# Side chains of a minibinder against a LuxR family regulator

Let's start with the surface our binder covers, a mostly helical face of a bacterial LuxR family transcriptional regulator. One stretch of it sets leucine, tyrosine and tryptophan among lysines. Another offers aspartate, arginines and exposed methionines.

Here is the target: MSRKEELKAAYKQNWHKLRTMGVYQIKNRANGKVFLEASLNLEGTIDRDRMWLTMGGHQNQKLQQEWDTFGAQTFTIEILETLTPTDDPRDYALEAKILLEIWLETLSPYGEKGYLPPPRR

And here is the starting binder, 79 residues long: GLTKEEKEAYEKVKKFLKSFPERSEERIRLMLEMVSEFTEEEIEELGKELNDPNAAIKKELLKMTGGNPKLIKFIIENR

The predicted pose of the binder on its target:
């Protein structure tokens, strides 16, 4: 097996070990504002967000502005809730969306309380 | 040693890698090794296959290092 094929296999194996699904929070501890998102790969999504916030390229502009202003040390990034996979047929994308909707209702991360745009009426 | 340009790239990558948690260390090492062996197109294809949010991290590492195997080996040995 070539080195390329060995690296690809090792990366795939590592990636499959990290299939934690659920909802995570990025919180500004100085003002209590929060950002929420669901993911079927929480660890990878969180690492991607850290990269973009560090580089100044995060899609959420309000979050990016405050990350730059308050500094990365002011923020926490935490998993709020996970979905535990089973052998049963399940639609994990739908379940993660529903889980996110419950957390959005609980935390209401809009306006002065967070970084998400208000829900459409 | 490293050239001036390589030292600057090393410092950028070192600072960039500090933003990731220790739990990601093995995956980051694999990404660095892949960046020295794979093209951007191959990285993108694998990212699509796995629906992998970290394809963007590999692309950024490729941009920072130019895929330079000597620099990447130095980064892995000195992080």
């Amino acid at each position: 097996m070539s080195r390329k094929e060995e690296l690809k296999a090792a990366y795939k194996q590592n990636w499959h070990k990290l299939r934690t699904m659920g909802v995570y929070q990025i919180k500004n501890r100085a003002n209590g504002k929060v950002f929420l998102e669901a993911s079927l790969n929480l660890e990878g999504t969180i690492d991607r967000d850290r990269m973009w916030l560090t580089m100044g390229g995060h899609q959420n502009q309000k979050l990016q502005q405050e990350w730059d202003t308050f500094g990365a040390q002011t923020f926490t990034i935490e998993i709020l809730e996970t979905l535990t996979p089973t052998d049963d047929p399940r639609d994990y994308a739908l379940e993660a969306k529903i889980l996110l909707e419950i957390w959005l209702e609980t935390l209401s991360p809009y306006g002065e309380k967070g970084y998400l745009p208000p829900p459409r009426r | 040693g490293l050239t001036k340009e390589e030292k600057e790239a090393y410092e950028k990558v070192k600072k960039f890698l500090k933003s990731f948690p220790e739990r990601s260390e093995e995956r980051i090492r694999l990404m660095l090794e892949m960046v020295s062996e794979f093209t951007e197109e191959e990285i993108e294809e694998l990212g699509k296959e796995l629906n992998d949010p970290n394809a963007a991290i590999k692309k950024e590492l490729l941009k920072m290092t130019g895929g330079n195997p000597k620099l990447i080996k130095f980064i892995i040995e000195n992080r």

Every structure and effect I describe is a computed prediction, unverified by experiment. Substitutions are always in the binder, and we compare each variant with the parent sequence, the best design up to that point.

## R27K/F38L

Binder R27 packs against the target's Y11 and L18 and pairs with its D47, while F38 lies against target K4, L7 and K8. Judged against the parent sequence, R27K/F38L confers greatly diminished predicted binding. Lysine keeps only L18, and leucine lets go of L7. Either the lost salt bridge or the thinner packing could be responsible.

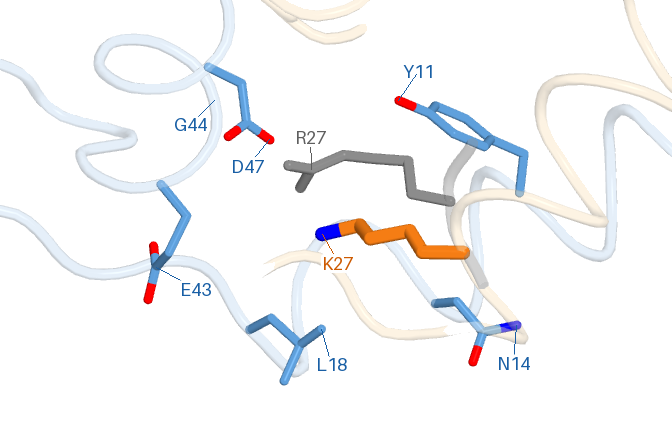
R27K near target Y11, L18 and D47, with the old side chain gray, the new one orange and target residues blue. Only one of the repeated predictions is pictured each time, with dashes for its possible hydrogen bonds; some don't hold up in repeat predictions, and the text doesn't count them.

## M31S/A56P

Binder M31 rests on target Y11, and A56 grazes target M51 and W52. Were the binder to take on M31S/A56P, we would expect a loss of binding. Serine finds no steady partner. Proline packs against M51 and W52, but it may strain its helix, and binder F16 and E60 lose some methionine packing.

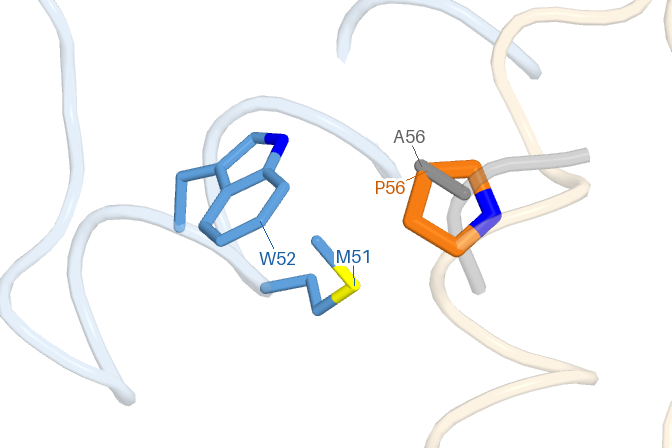
A56P beside target M51 and W52.

## R27I/L50M

We return to R27, with its salt bridge to target D47, and add L50, which sits against target Y11, K12 and W15. The R27I/L50M change seems to hurt predicted binding badly. No reliable bound arrangement emerges. Isoleucine cannot form a salt bridge, though methionine may share the blame.

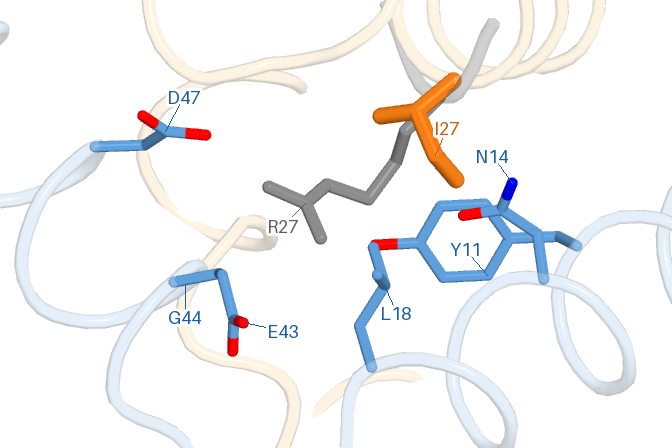
R27I laid onto the earlier pose, near target Y11, L18 and D47.

## F38Y/E60Q

F38, in a binder loop, covers target K4, L7 and K8. E60, in the fourth helix, lies on target M51 and M55. Prediction places F38Y/E60Q above the parent sequence, so we carry both forward.

Tyrosine packs on K4 and hydrogen bonds to its backbone, and binder E49 gains a salt bridge to target K8. Glutamine keeps both methionines. A better anchored loop may help, as may removing a charge beside nonpolar groups.

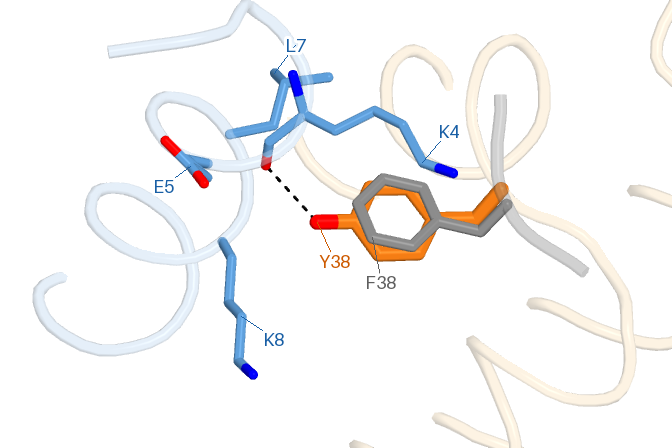
F38Y beside target K4, L7 and K8.

## Y38F/L50Y

Now take Y38, bonded to the backbone of target K4, and L50, against target Y11, K12 and W15. Relative to the parent sequence, Y38F/L50Y confers much weaker predicted binding.

Phenylalanine regains its old packing but gives up the hydrogen bond, a plausible cost. Y50 keeps leucine's partners and adds a hydrogen bond to W15 involving the backbone, while binder E49 loses its salt bridges.

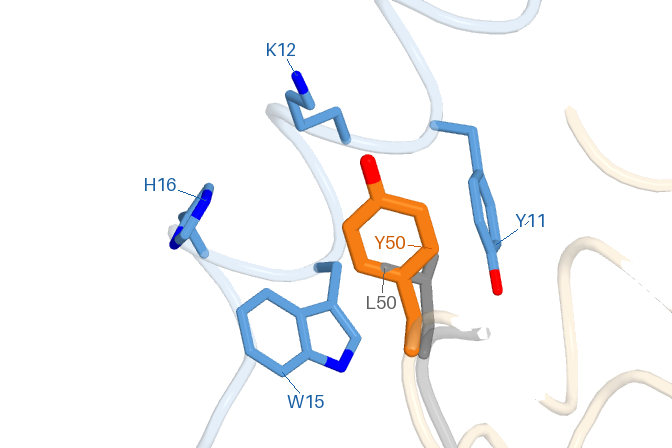
L50Y among target Y11, K12 and W15.

## A56T/K58N

In this parent sequence, A56 packs against target R48, and K58 just brushes target Y11. Were the binder to adopt A56T/K58N, the predicted result would be a large loss of binding. The complex has no dependable model. Such modest contacts explain little, although both new residues are poorer helix formers.

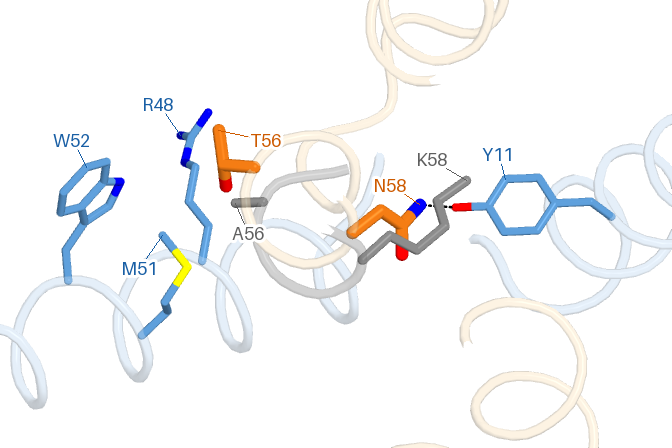
A56T and K58N with target Y11, R48, M51 and W52.

## R27Y/P53L

R27 now only skims target N14, G44 and D47. P53, at the start of the fourth helix, nestles against target N41, G44, T45 and R48. R27Y/P53L seems to do heavy damage to predicted binding, leaving the binder's placement uncertain. Proline's compact ring may suit that close approach, but losing arginine could matter too.

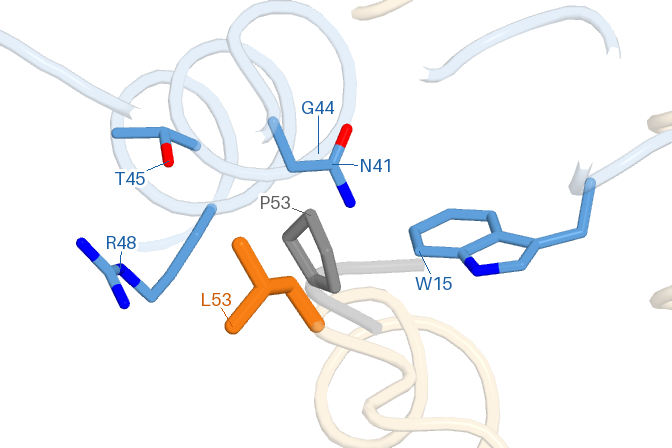
P53L near target N41, G44, T45 and R48.

## E49K/D52Y

Here are two acidic binder residues. E49 pairs with target K8 and K12, and D52 packs against and hydrogen bonds to target Y11 and W15. E49K/D52Y falls far below the parent sequence in predicted binding, with no trustworthy complex. Lysine probably faces like charges, and tyrosine may be too bulky for the aspartate's niche.

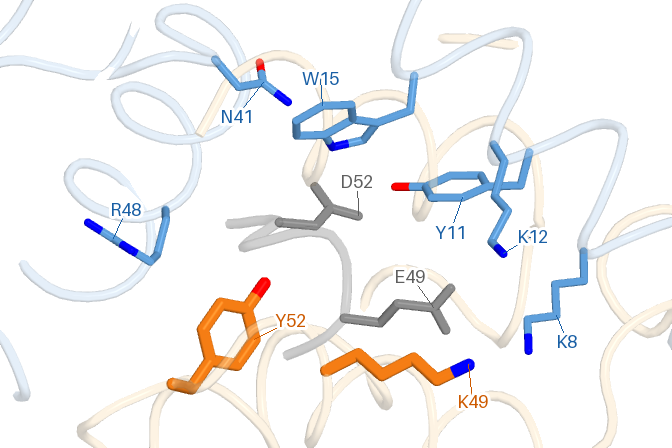
D52Y and E49K laid onto the earlier pose, near target K8, Y11, K12 and W15.

## L30I/Y38W

Binder L30 lies on target A10, Y11 and N14, while Y38 holds the backbone of target K4. Against the parent sequence, L30I/Y38W confers sharply reduced predicted binding. Isoleucine loses N14. Tryptophan packs on K4 and K8 without the hydrogen bond, suggesting that a bigger ring cannot stand in for the hydroxyl.

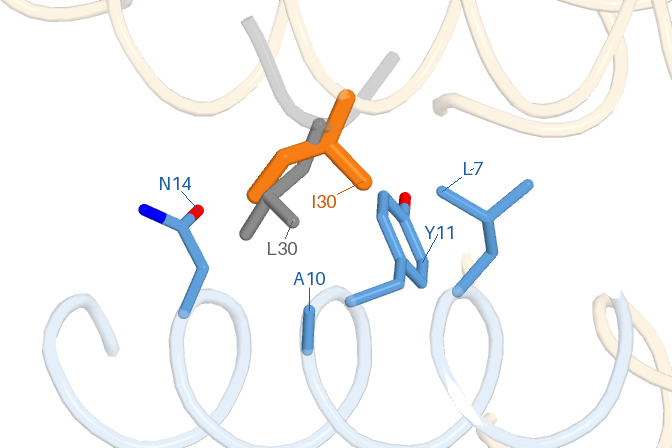
L30I beside target A10, Y11 and N14.

## Y38G/N54V

We pair Y38, still on target K4, with N54, which hydrogen bonds to target Y11. With Y38G/N54V, we would expect the binder to lose a great deal of binding. It settles into no convincing position. Glycine removes the ring and may loosen the loop, but we cannot separate its effect from valine's here.

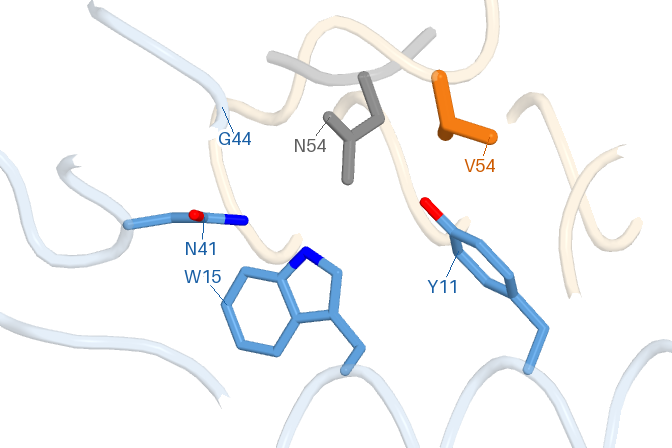
N54V laid onto the earlier pose, near target Y11, N41 and G44.

## F16M/D52F

F16, in the binder's first helix, packs on target M51, and D52 bonds to target Y11 and W15. F16M/D52F appears to hurt predicted binding severely, and the bound geometry is unresolved. Phenylalanine cannot make aspartate's side-chain hydrogen bonds, while methionine may give M51 a less firm surface.

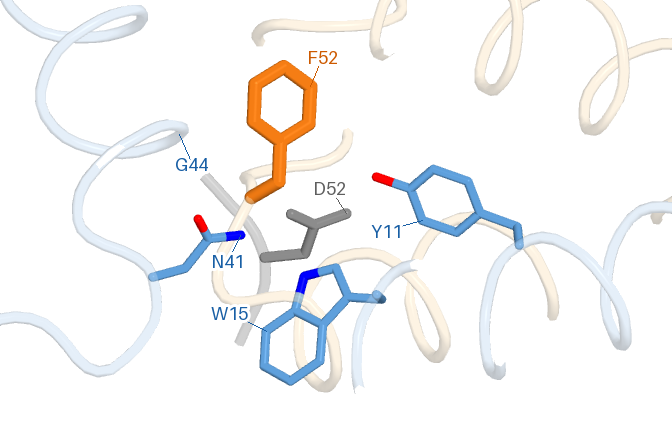
D52F laid onto the earlier pose, beside target Y11 and W15.

## E26D/Y38A

Binder E26 hardly reaches target N14, whereas Y38 both packs on and bonds to target K4. Prediction puts E26D/Y38A far beneath the parent sequence, without a credible bound structure. Losing the tyrosine is the likelier cause, though aspartate could also weaken the second helix.

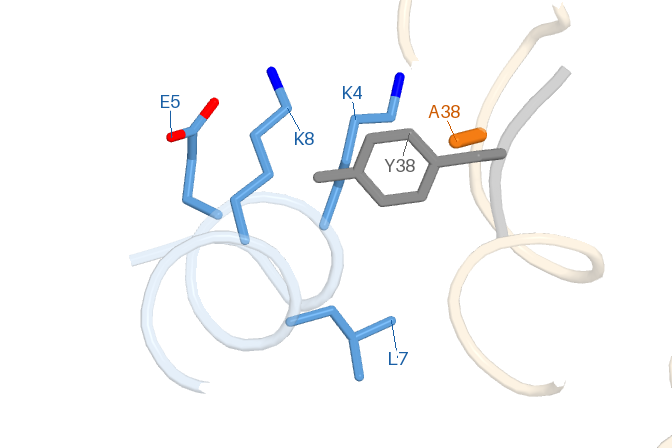
Y38A laid onto the earlier pose, near target K4, L7 and K8.

## L50Y/N54V

Again we have L50 against target Y11, K12 and W15, and N54 bonded to target Y11. Judged against the parent sequence, L50Y/N54V confers improved predicted binding, and we keep both.

Tyrosine retains leucine's partners, and valine packs on target G44. Binder Y38, D52 and I57 pick up target L7, N41 and R48, respectively, although E49's salt bridges disappear. Notice that each substitution fared badly earlier, alongside removal of Y38. That suggests Y38 matters, though these two may also depend on each other.

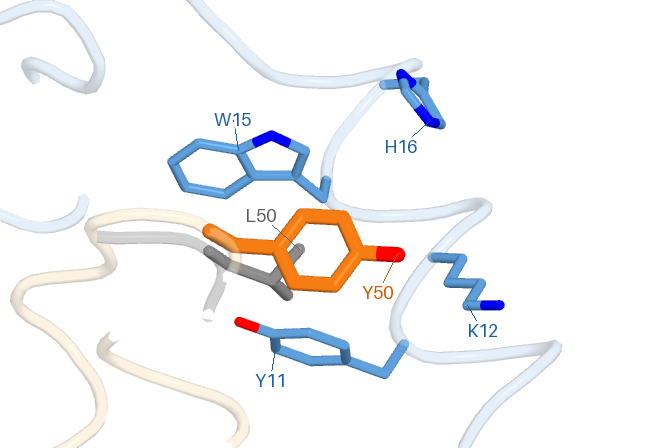
L50Y with target Y11, K12, W15 and H16.

## L46F/E49P

In the third helix, L46 packs on target Y11, and E49 now has only glancing contact with target K8. Were the binder to take on L46F/E49P, a steep loss of binding would be expected.

Phenylalanine spreads over K8, Y11 and K12, while proline makes no lasting contact. Binder Y50 loses Y11, and D52 loses target N41. The ring may crowd its neighbors, or proline may distort the helix.

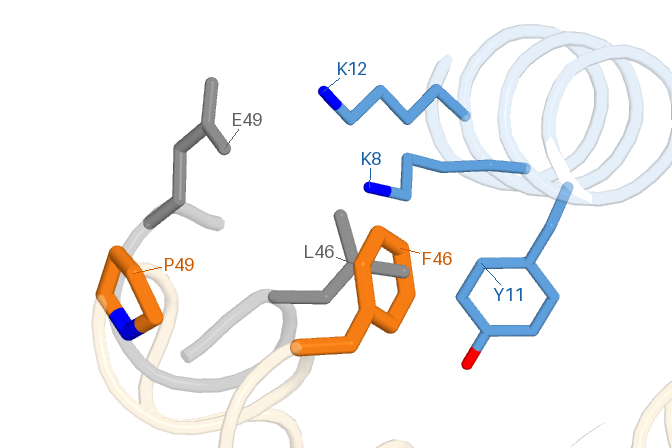
L46F and E49P beside target K8, Y11 and K12.

## F16Y/R27H

F16 still rests on target M51, and R27 now packs on target L18 and pairs with target E43. F16Y/R27H seems to hurt predicted binding considerably, and no placement can be trusted. Histidine lacks arginine's reach and dependable charge, and tyrosine's hydroxyl may be awkward to accommodate.

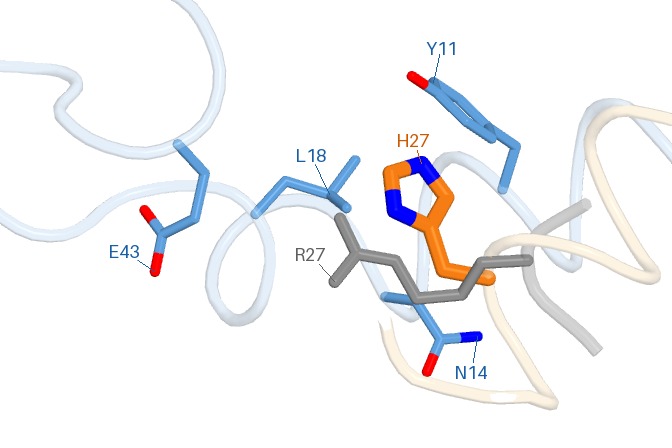
R27H laid onto the earlier pose, near target L18 and E43.

## E22N/A56Y

Binder E22 lies at the fringe of target E43, and A56 sits against target R48. E22N/A56Y comes out far below the parent sequence in predicted binding.

Asparagine stays peripheral, but tyrosine lands on target M51 and M55 and the binder shifts. Despite new contacts elsewhere, binder F16 loses M51 and Y38 loses target L7. The large ring may be displacing the binder.

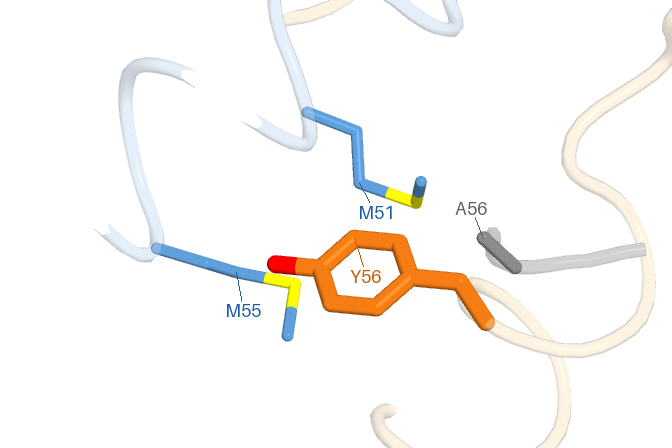
A56Y near target M51 and M55, with the old binder laid onto the new pose.

## S19L/A56E

Binder S19 lightly touches target R50 and T54, and A56 packs against target R48. Compared with the parent sequence, S19L/A56E confers stronger predicted binding, so both are carried forward.

Leucine packs on T54, with a backbone hydrogen bond to R50. Glutamate keeps the R48 packing, adds a salt bridge to it and hydrogen bonds to target W52. It plausibly offers a charge match that proline, threonine and tyrosine could not, though leucine may share the credit.

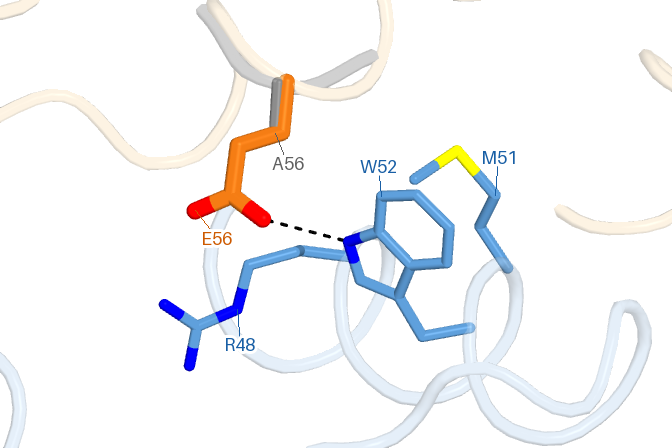
A56E beside target R48, M51 and W52.

## M34A/D52N

Binder M34 covers target L7 and Y11. D52 bonds to target Y11 and N41 and packs on Y11 and W15. Were the binder to adopt M34A/D52N, we would predict a major loss of binding.

Alanine scarcely reaches L7 and leaves Y11. Asparagine keeps the hydrogen bonds but loses W15, and binder V54 comes off target G44. Lost packing seems a likely cause, although aspartate's charge may also count.

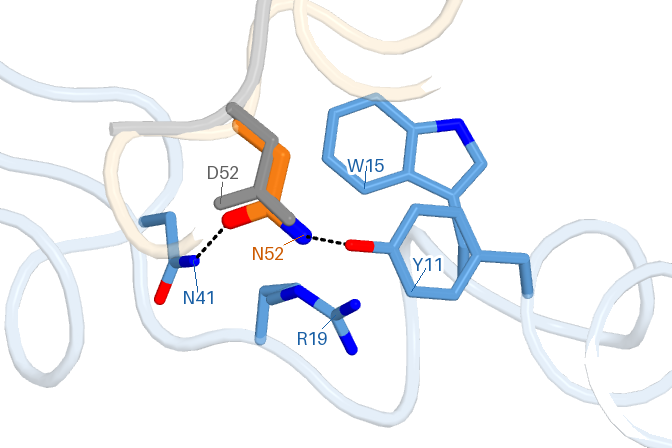
D52N among target Y11, W15, R19 and N41.

## S19L/F38Y/L50Y/N54V/A56E/E60Q

Together these substitutions give our best design, predicted to bind far better than the starting one, with a confidently modelled interface.

Its sequence is: GLTKEEKEAYEKVKKFLKLFPERSEERIRLMLEMVSEYTEEEIEELGKEYNDPVAEIKKQLLKMTGGNPKLIKFIIENR

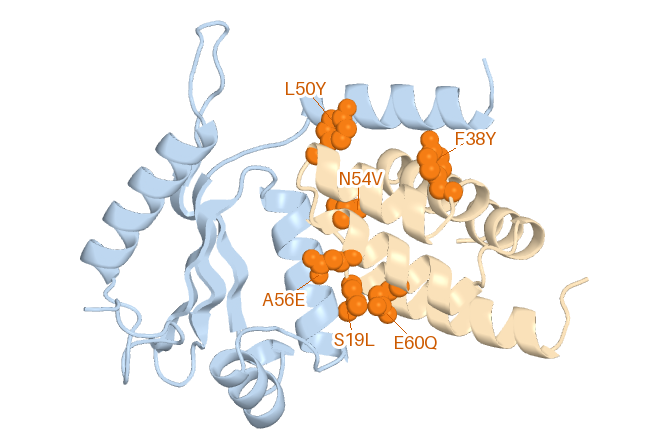
The final complex, with the target pale blue, the binder pale orange and side chains that differ from the start as orange spheres.

So what does this target want? Substitutions always came in pairs, so preferences at single positions are inferences.

Around target K4 and L7, the predictions favor tyrosine at binder position 38, supplying both a ring and a hydrogen bond. Target Y11 is a hub, covered by binder M34, L46 and Y50. Beside them, a small acidic residue at 52 bonds to Y11 and target N41 and packs on W15. Arginine is favored at 27, although its partners vary.

On the other stretch, the predictions favor compact P53 and V54 against target G44, and glutamate at 56 for target R48 and W52. Binder F16, F20, I57 and neutral Q60 surround target M51, with L19 on target T54.

They disfavor replacing Y38, R27 or D52, trimming M31 or M34, putting a large ring at 56, and introducing proline at 49 or 56. And a variant can gain contacts yet fare worse in prediction, so always look at what its neighbors give up.